A binder for this site has to cover a patch of oily side chains while getting along with the acids around its rim. The target is a DUF6894 domain-containing protein from an unclassified Mesorhizobium, and the site spans helix, strand and loop, with phenylalanines, leucine and methionine lying close to glutamates and an aspartate.

Target sequence, possibly one domain of the protein: MALYYFHLDNNGTRFPDDGGTECQDVAAVRYEAISFLAEMTRNALPDGDDHKLVIVVRDGGGDLVFRASILFEVETGRLSAPPH

The starting binder is an antibody Fv: VH: EVQLVQSGAEVKKPGASVKVSCKASGYTFTDYYMHWVRQAPGQGLEWIGGINPHSGETKYRRKFQGRVTMTADTSTSTVYMELSSLRSEDTAVYYCTRAYSPLFKNVLAYWGQGTLVTVSS VL: DVQVTQSPSSLSASVGDRVTITCRSSQSVDVFLGFPYLSWYLHKPGKAPQLLIYGASLRASGVPDRFSGSGSGTDFTLTISSLQPEDFATYYCLQGDKLPLTFGQGTKVEIK

In silico complex, binder last:
Amino acid sequence: MALYYFHLDNNGTRFPDDGGTECQDVAAVRYEAISFLAEMTRNALPDGDDHKLVIVVRDGGGDLVFRASILFEVETGRLSAPPH
Amino acid sequence: EVQLVQSGAEVKKPGASVKVSCKASGYTFTDYYMHWVRQAPGQGLEWIGGINPHSGETKYRRKFQGRVTMTADTSTSTVYMELSSLRSEDTAVYYCTRAYSPLFKNVLAYWGQGTLVTVSS
Amino acid sequence: DVQVTQSPSSLSASVGDRVTITCRSSQSVDVFLGFPYLSWYLHKPGKAPQLLIYGASLRASGVPDRFSGSGSGTDFTLTISSLQPEDFATYYCLQGDKLPLTFGQGTKVEIK
């Protein structure tokens, strides 16, 4: 168990993690970061908006441990369907 | 799949102690904080305390301090709550509940089936 | 301790109605990663409580989108946009920011 700091960037707005999170190892860090990005994606996206989410995880020494991002693009309007 | 299976109902006399077990499966037991919550008849939900199963560190609501002991057995993936000096007001359904994630340790996502403890003279 | 007060204590509504429940905390509920540490639970007699909303506004996995949450600071709201027969329950908010964790007193939702 070690303390890791999960900083979120939500469409350019940064939310720091001041308190940190205990995780077993870097594999647990990866699982938590990706899981939370997926949760935010499911909850946060309005119809028709592009959205970028970034999680940066640092250890107690400030060193980068893990970084993940999701970019969502929504295309609306009339698209040509291929003939079947 | 995450499962929390609690021990069966108990009937106790005032002044006795009760020890409720909560066996966890389907996840890494030591990664998630565990809480205990009770509901007395006709009342709302009341947080009792919580335990970090990795470290054994506990936090208790003040009204239970000195009467409650929470422990974790990593070899059996089981959390225990012991409540002593029982009174009729301790009659309630007792739930164990696991944190949503390590990030959201005070969000109560998975719940045991509950254990009815009845304290009567 | 942080006191958490729900309003109303009970209500009666019909299937299809929009239902709003409020939760007021005696102290400001701090944010984590931009989300207030406030969660909502559904509780039916004989069943364990079920998580609906966390972070004031994030739906837990599998929770229907008719449930939504909002709020910040001391004032929070759970909304059921179109009440269904399975939504008969008592609803609780929980502040997770400060120990001890404190639930609201509950709001019982009854169908007419």
């Amino acid at each position: 168990m070690a303390l890791y700091y999960f900083h979120l960037d939500n469409n350019g707005t940064r939310f720091p993690d001041d308190g940190g999170t205990e995780c077993q190892d870097v594999a647990a860090v990866r699982y938590e970061a990706i899981s939370f990005l997926a949760e935010m994606t499911r909850n946060a996206l309005p119809d028709g908006d592009d959205h970028k989410l970034v999680i940066v995880v640092r250890d107690g020494g400030g060193d980068l441990v893990f970084r993940a991002s999701i970019l969502f693009e929504v295309e609306t309007g009339r698209l040509s369907a291929p003939p079947h | 799949e995450v499962q929390l299976v609690q021990s069966g109902a108990e009937v106790k006399k005032p002044g006795a102690s009760v020890k409720v077990s909560c066996k966890a499966s389907g996840y890494t037991f030591t990664d998630y904080y565990m809480h205990w919550v009770r509901q007395a008849p006709g009342q709302g939900l009341e947080w009792i305390g919580g335990i970090n199963p990795h470290s054994g560190e506990t936090k208790y609501r003040r009204k239970f301090q000195g009467r409650v002991t929470m422990t974790a057995d990593t070899s059996t993936s089981t959390v225990y709550m012991e409540l002593s000096s029982l009174r009729s007001e301790d009659t309630a359904v007792y739930y164990c509940t696991r944190a949503y994630s390590p990030l959201f340790k005070n969000v109560l996502a998975y719940w045991g089936q509950g254990t009815l403890v009845t304290v009567s003279s | 301790d942080v006191q958490v007060t729900q309003s109303p204590s009970s209500l009666s509504a019909s299937v299809g109605d929009r239902v709003t429940i409020t939760c007021r905390s005696s102290q400001s509920v701090d944010v984590f990663l931009g989300f207030p540490y406030l969660s909502w639970y559904l509780h039916k007699p004989g069943k364990a409580p079920q998580l609906l909303i966390y972070g004031a506004s994030l739906r837990a996995s599998g929770v229907p989108d008719r449930f939504s949450g909002s709020g910040s600071g001391t004032d929070f709201t759970l909304t059921i946009s179109s009440l269904q027969p399975e939504d008969f329950a008592t609803y609780y908010c929980l502040q997770g920011d400060k120990l001890p964790l404190t639930f609201g007193q509950g709001t019982k939702v009854e169908i007419k």

All structures and binding outcomes here come from computed models of the complex, not from measurements. Numbering runs sequentially along each chain. Binder residues are marked heavy or light, and each step modifies the working design, the best one so far.

## Step 1: Heavy 103 with light 33, 54 and 59

Heavy Leu103 rests on target Phe6, Thr21 and Phe36, and light Leu33 on target Leu8 and Phe36. Light Tyr54 hydrogen-bonds to target Glu39, as does the light Arg59 backbone to target Arg42 and Asn43. What happens with heavy L103D plus light L33V, Y54G and R59Q?

Prediction: The variant ranks far worse, so the starting design stays. No reliable binding geometry emerges. Placing an acid on the oily patch is a plausible cause, but no substitution can be singled out.

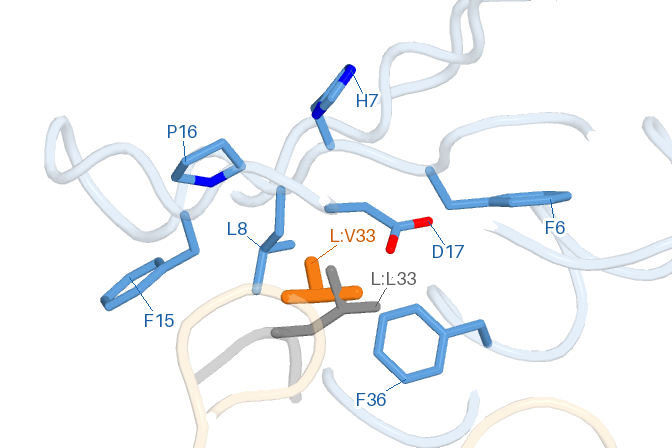
Light L33V near target Leu8 and Phe36, with the old side chain gray, the new one orange and target residues blue. Only one of the repeated predictions is pictured each time, with dashes for its possible hydrogen bonds; some don't hold up in repeat predictions, and the text doesn't count them.

## Step 2: Heavy 55

Heavy Ser55, in CDR-H2, has no lasting contact with the target. Does heavy S55N matter?

Prediction: Predicted binding is about the same, and serine stays. Asparagine finds no steady partner either.

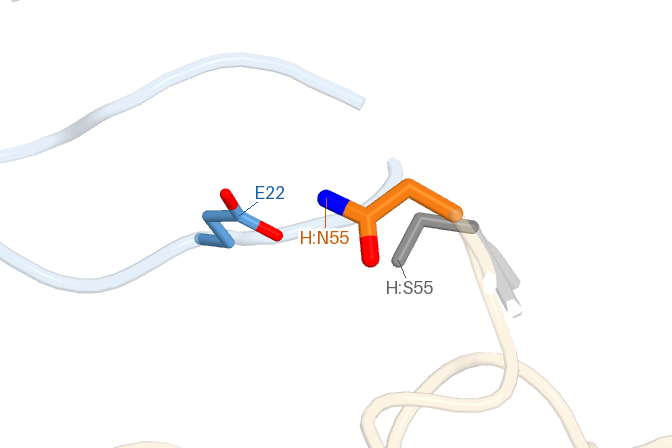
Heavy S55N near target Glu22.

## Step 3: Heavy 100 and light 30

Heavy Tyr100 lies against target Glu39 and hydrogen-bonds to it, while light Asp30 has no regular partner. What do heavy Y100H and light D30S do?

Prediction: Predicted affinity is higher, and both join the working design. The histidine only grazes target Glu39, the serine makes no steady contact, and heavy Asn52 loses its hydrogen bond to target Glu22. These contacts do not explain the gain, though removing an acid may suit an acidic target.

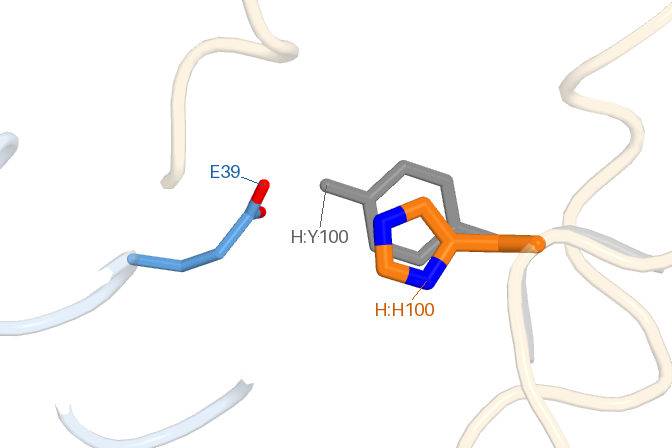
Heavy Y100H beside target Glu39.

## Step 4: Light 54 and 59

Light Tyr54 touches and hydrogen-bonds to target Glu39, and the light Arg59 backbone bonds to target Arg42 and Asn43. How do light Y54R and R59H fare?

Prediction: Predicted binding is far weaker, and neither is kept. The new arginine forms a salt bridge with target Glu39, while the histidine bonds to target Asn43 but not Arg42. Light Leu33 also loses touch with target Asp17. The charge pair apparently cannot make up for what is disturbed.

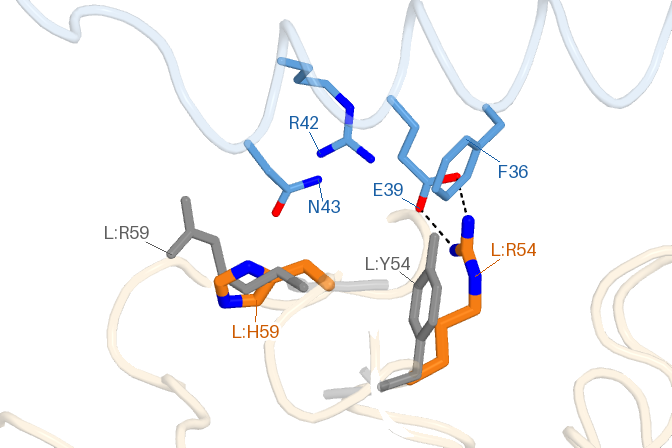
Light Y54R and R59H with target Glu39, Arg42 and Asn43.

## Step 5: Heavy 102

Heavy Pro102, in CDR-H3, sits against target Glu32 on the helix. What follows from heavy P102L?

Prediction: The design ranks better, and leucine is carried forward. It keeps that contact and adds a backbone hydrogen bond to target Glu32. The likely reason is that proline lacks the backbone NH that other residues can donate.

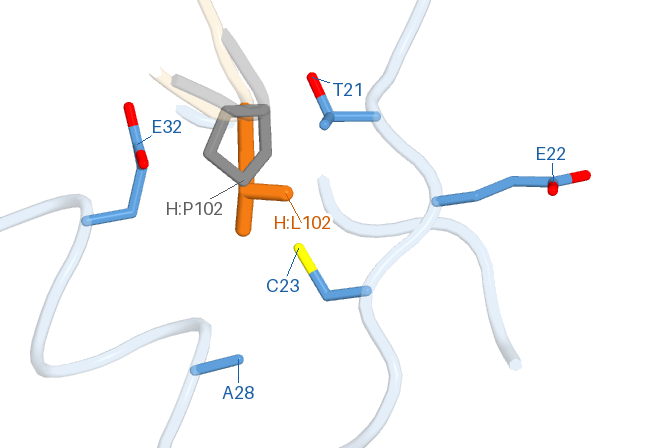
Heavy P102L near target Ala28 and Glu32.

## Step 6: Heavy 104 with light 54, 59 and 61

Heavy Phe104 leans on target Phe36, and light Ser61 skims target Glu39 and Arg42. Light Tyr54 bonds to target Glu39, and light Arg59 to target Arg42 and Asn43. What about heavy F104D with light Y54L, R59L and S61R?

Prediction: Predicted affinity is far lower, so all are dropped. Heavy Asp104 trades aromatic packing for a like charge near target Glu39, which light Leu54 touches without a hydrogen bond. Light Leu59 keeps the backbone bonds, and light Arg61 hardly reaches target Arg42. The first two substitutions are the likelier causes.

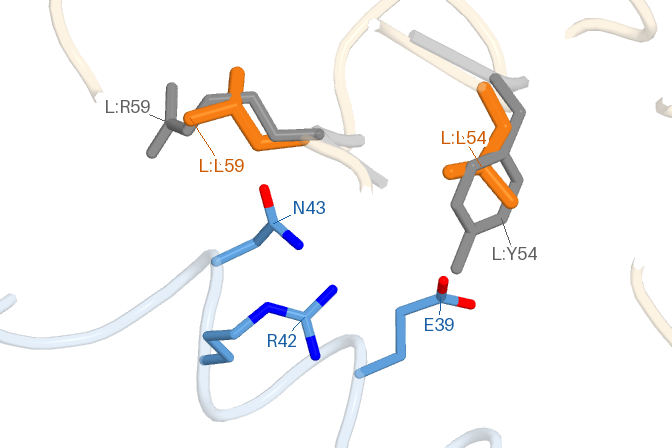
Light Y54L and R59L with target Glu39, Arg42 and Asn43.

## Step 7: Heavy 100 and 102 with light 31 and 33

Heavy His100 grazes target Glu39, heavy Leu102 holds target Glu32, and light Val31 has no steady contact. Light Leu33 now spans target Leu8, Phe15, Asp17 and Phe36. Where do heavy H100Y and L102A with light V31G and L33A lead?

Prediction: The ranking is essentially unchanged, and the working design stands. Heavy Tyr100 bonds to target Glu39, heavy Ala102 preserves leucine's contacts, and light Gly31 stays unengaged. Light Ala33 reaches only target Leu8, but light Phe32 settles onto target Phe6 and Phe36, perhaps compensating.

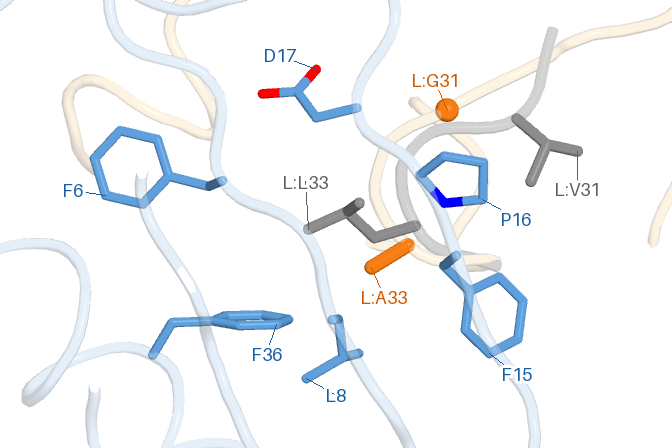
Light L33A and V31G near target Leu8, Phe15, Asp17 and Phe36.

## Step 8: Heavy 109

Heavy Ala109, at the end of CDR-H3, makes no steady target contact. Does heavy A109G change anything?

Prediction: Predicted affinity is similar, and alanine remains. Glycine is also unengaged. Heavy His100 gains a hydrogen bond to target Glu39, and light Leu58 replaces light Leu33 on target Phe36, shifts that may cancel out.

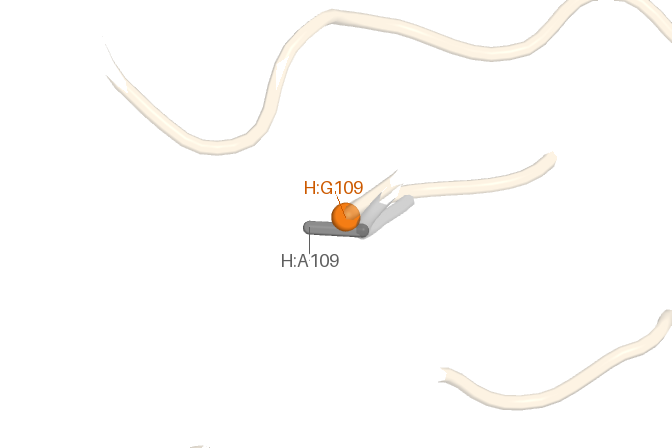
Heavy A109G, with no target residue near enough to draw.

## Step 9: Heavy 102 again

Heavy Leu102 meets target Glu32 through packing and a backbone hydrogen bond. How does heavy L102W compare?

Prediction: It ranks worse, so leucine stays. Tryptophan keeps both interactions and extends to target Met1 and Gln24, while heavy His54 loses target Met1. The large ring may crowd its neighbours.

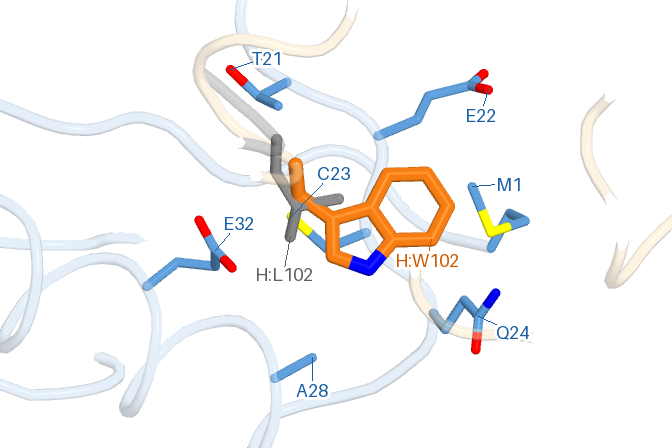
Heavy L102W among target Met1, Gln24 and Glu32.

## Step 10: Light 35

Light Phe35, in CDR-L1, covers target Phe36 and Met40. What is the effect of light F35P?

Prediction: Predicted binding is much weaker, and the substitution is discarded. Proline touches only target Phe36, and light Leu33 loses target Phe15 and Asp17. Proline's constrained backbone probably reshapes the loop.

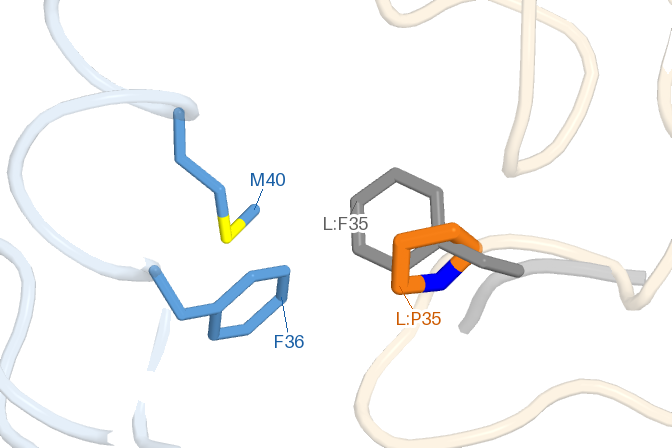
Light F35P with target Phe36 and Met40.

## Step 11: Light 58

Light Leu58, in CDR-L2, rests against target Asn43. What does light L58H bring?

Prediction: The variant ranks far worse, and leucine is retained. Histidine contacts target Met40 and Asn43, hydrogen-bonding to the latter and to the target Glu39 backbone. These added contacts do not explain the drop, though stripping water from a polar ring may be costly.

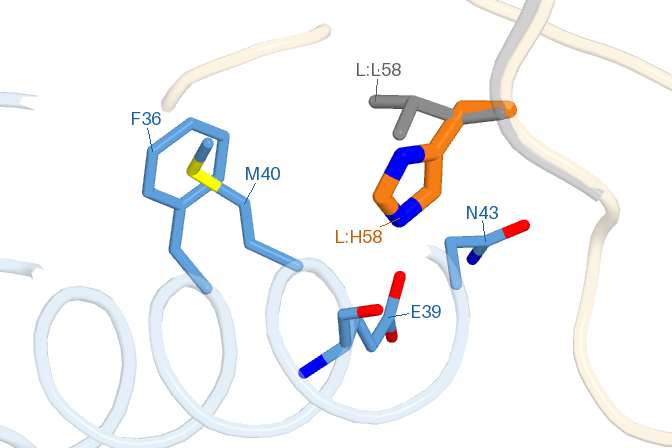
Light L58H beside target Glu39, Met40 and Asn43.

## Step 12: Heavy 101

Heavy Ser101, in CDR-H3, hydrogen-bonds to target Glu32. How does the site respond to heavy S101E?

Prediction: Predicted affinity is lower, so serine stays. Glutamate loses the bond and lies near target Glu32 and Glu39, where the negative charges probably repel.

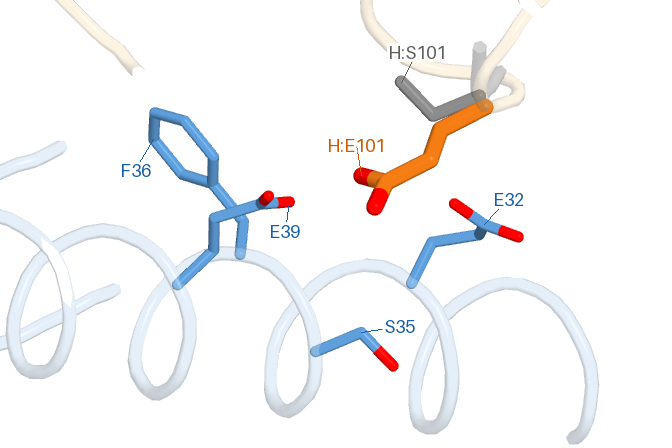
Heavy S101E near target Glu32 and Glu39.

## Step 13: Heavy 31, 58 and 105 with light 35

Heavy Asp31 brushes target Gln24, heavy Thr58 and Lys105 lack steady contacts, and light Phe35 covers target Phe36 and Met40. What comes of heavy D31S, T58A and K105P with light F35L?

Prediction: Predicted binding is stronger, and all four enter the working design. None of the new heavy residues steadily touches the target. Light Leu35 keeps target Phe36, while light Leu58 picks up target Met40. Repacking, removal of an acid or a stiffer CDR-H3 could each contribute.

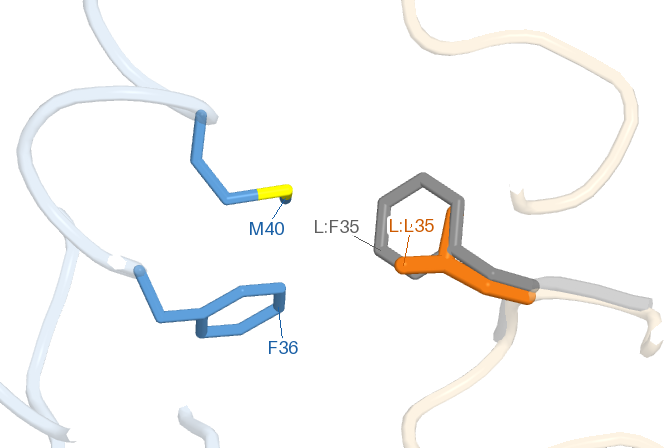
Light F35L with target Phe36 and Met40.

## Step 14: Heavy 103

Heavy Leu103 nestles among target Phe6, Thr21 and Phe36, its backbone bonded to target Glu32. What does heavy L103R do?

Prediction: Predicted affinity is far lower, and leucine stays. Arginine gains a salt bridge to target Asp17 and a hydrogen bond to target Thr21 but gives up target Phe36, and light Leu58 loses target Met40. This oily spot seems to disfavor charge, consistent with the aspartate variant in step 1.

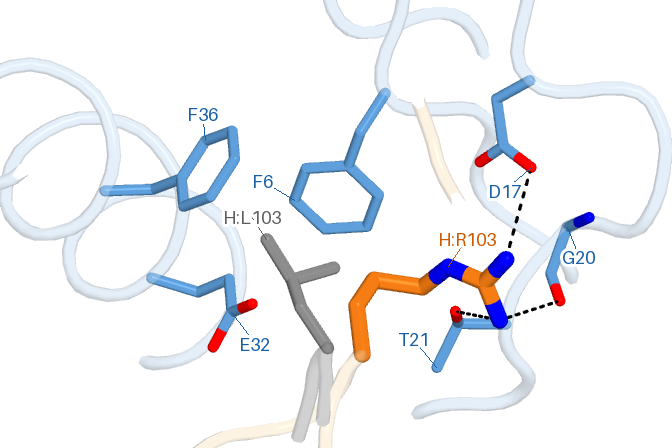
Heavy L103R among target Phe6, Asp17, Thr21 and Phe36.

## Step 15: Heavy 52, 99 and 100 with light 31

Heavy His100 just reaches target Glu39, while heavy Asn52, heavy Ala99 and light Val31 have no steady partners. How do heavy N52K, A99P and H100K with light V31K rank?

Prediction: They rank about level with the working design and are not adopted. Heavy Lys52 and Lys100 form salt bridges with target Glu22 and Glu39 respectively, and the other two stay unengaged. Such bridges may gain little over the same charges bathed in water.

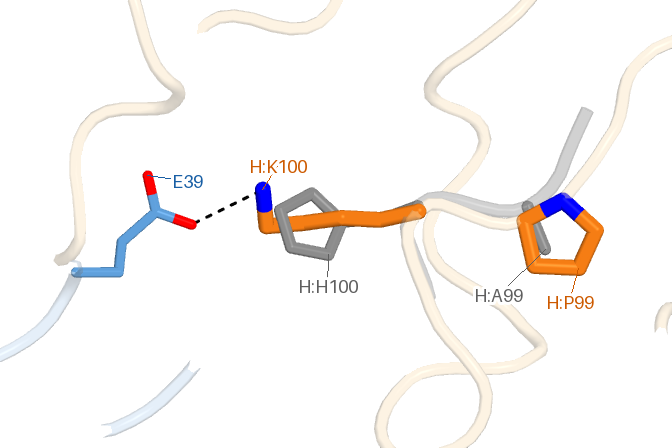
Heavy H100K and A99P near target Glu39.

## Step 16: Light 33 and 58

Light Leu33 contacts target Leu8, Phe15, Asp17 and Phe36, and light Leu58 contacts target Met40 and Asn43. What happens with light L33Y and L58N?

Prediction: The pair ranks far worse and is set aside. Tyrosine lies on the oily patch and bonds to the target Phe6 backbone, but asparagine loses target Met40. Light Phe32 also leaves target Asp17, and light Leu35 leaves target Phe36. Lost packing probably outweighs the new bond.

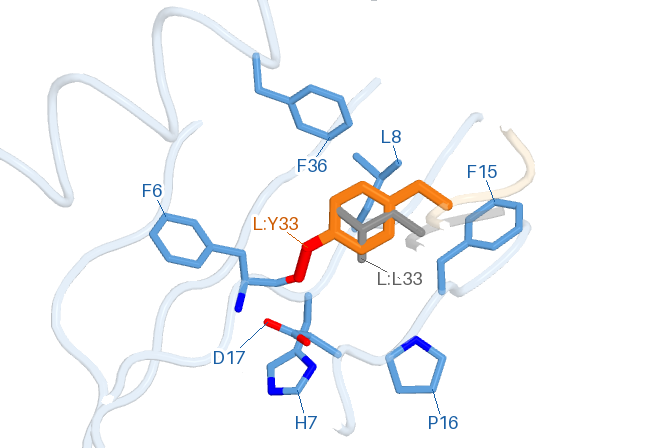
Light L33Y with target Phe6, Leu8, Phe15 and Phe36.

## Step 17: Light 32 and 33

Light Phe32 lies against target Asp17, and light Leu33 spans target Leu8, Phe15, Asp17 and Phe36. What if light L33Y comes with light F32N?

Prediction: Predicted binding is weaker, and neither is kept. Tyrosine repeats its contacts from step 16, and neither new residue holds target Asp17. Tyrosine may be too bulky here, though it is never tested alone.

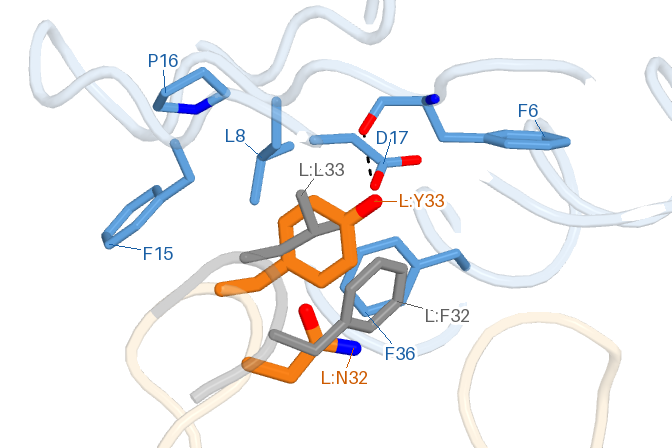
Light L33Y and F32N near target Phe6, Phe15, Asp17 and Phe36.

## Step 18: Heavy 34

Heavy Met34, in CDR-H1, has no regular target contact. Does heavy M34I make a difference?

Prediction: Predicted affinity hardly moves, and methionine remains. Isoleucine does not engage the target either.

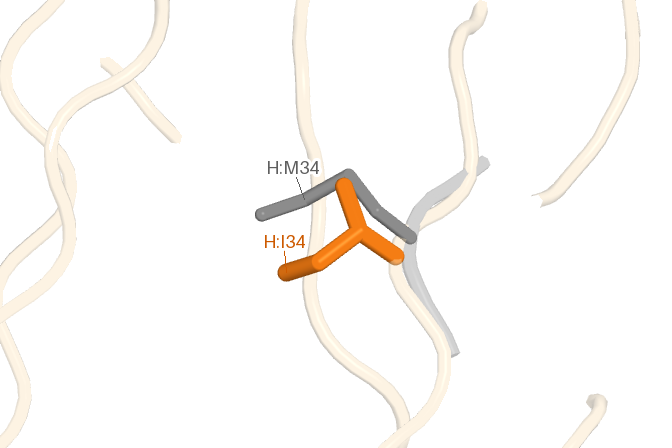
Heavy M34I, with no target residue near enough to draw.

## What the target wants

The best design is the one from step 13, which ranks far better than the start and has a confidently predicted interface. It carries heavy D31S, T58A, Y100H, P102L and K105P with light D30S and F35L.

Its sequence: VH: EVQLVQSGAEVKKPGASVKVSCKASGYTFTSYYMHWVRQAPGQGLEWIGGINPHSGEAKYRRKFQGRVTMTADTSTSTVYMELSSLRSEDTAVYYCTRAHSLLFPNVLAYWGQGTLVTVSS VL: DVQVTQSPSSLSASVGDRVTITCRSSQSVSVFLGLPYLSWYLHKPGKAPQLLIYGASLRASGVPDRFSGSGSGTDFTLTISSLQPEDFATYYCLQGDKLPLTFGQGTKVEIK

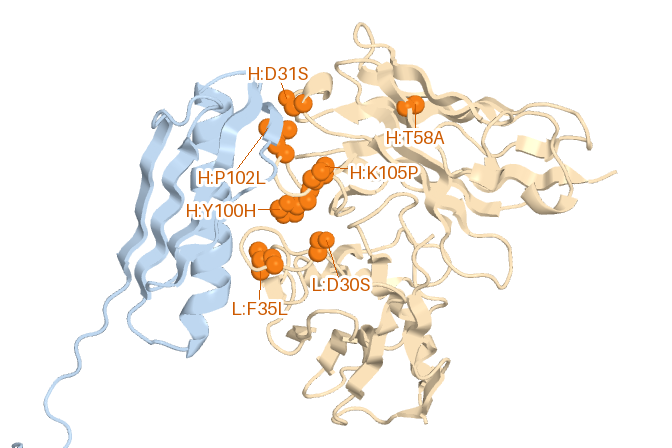
The final complex, with the target pale blue, the binder pale orange and side chains that differ from the start as orange spheres.

The predictions favor a hydrophobic cover over target Phe36 and neighbouring Phe6, Leu8 and Phe15, supplied by heavy Leu103 and Phe104 and light Leu33 and Leu35. Light Leu58 extends that cover to target Met40 and Asn43, and light Phe32 rests on target Asp17.

Along the helix, the predictions favor hydrogen bonds from uncharged groups. Heavy Ser101 and the backbone of heavy 102, which suits leucine better than proline or tryptophan, meet target Glu32. Light Tyr54 meets target Glu39, and the backbone of light 59 meets target Arg42 and Asn43.

They argue against charge at heavy 103, acids facing target Glu32 or Glu39, proline at light 35, polar residues at light 58 and, less certainly, tyrosine at light 33. Although the rim is acidic, no variant that adds a salt bridge ranks better, so in these models a well-fitted nonpolar cover comes first.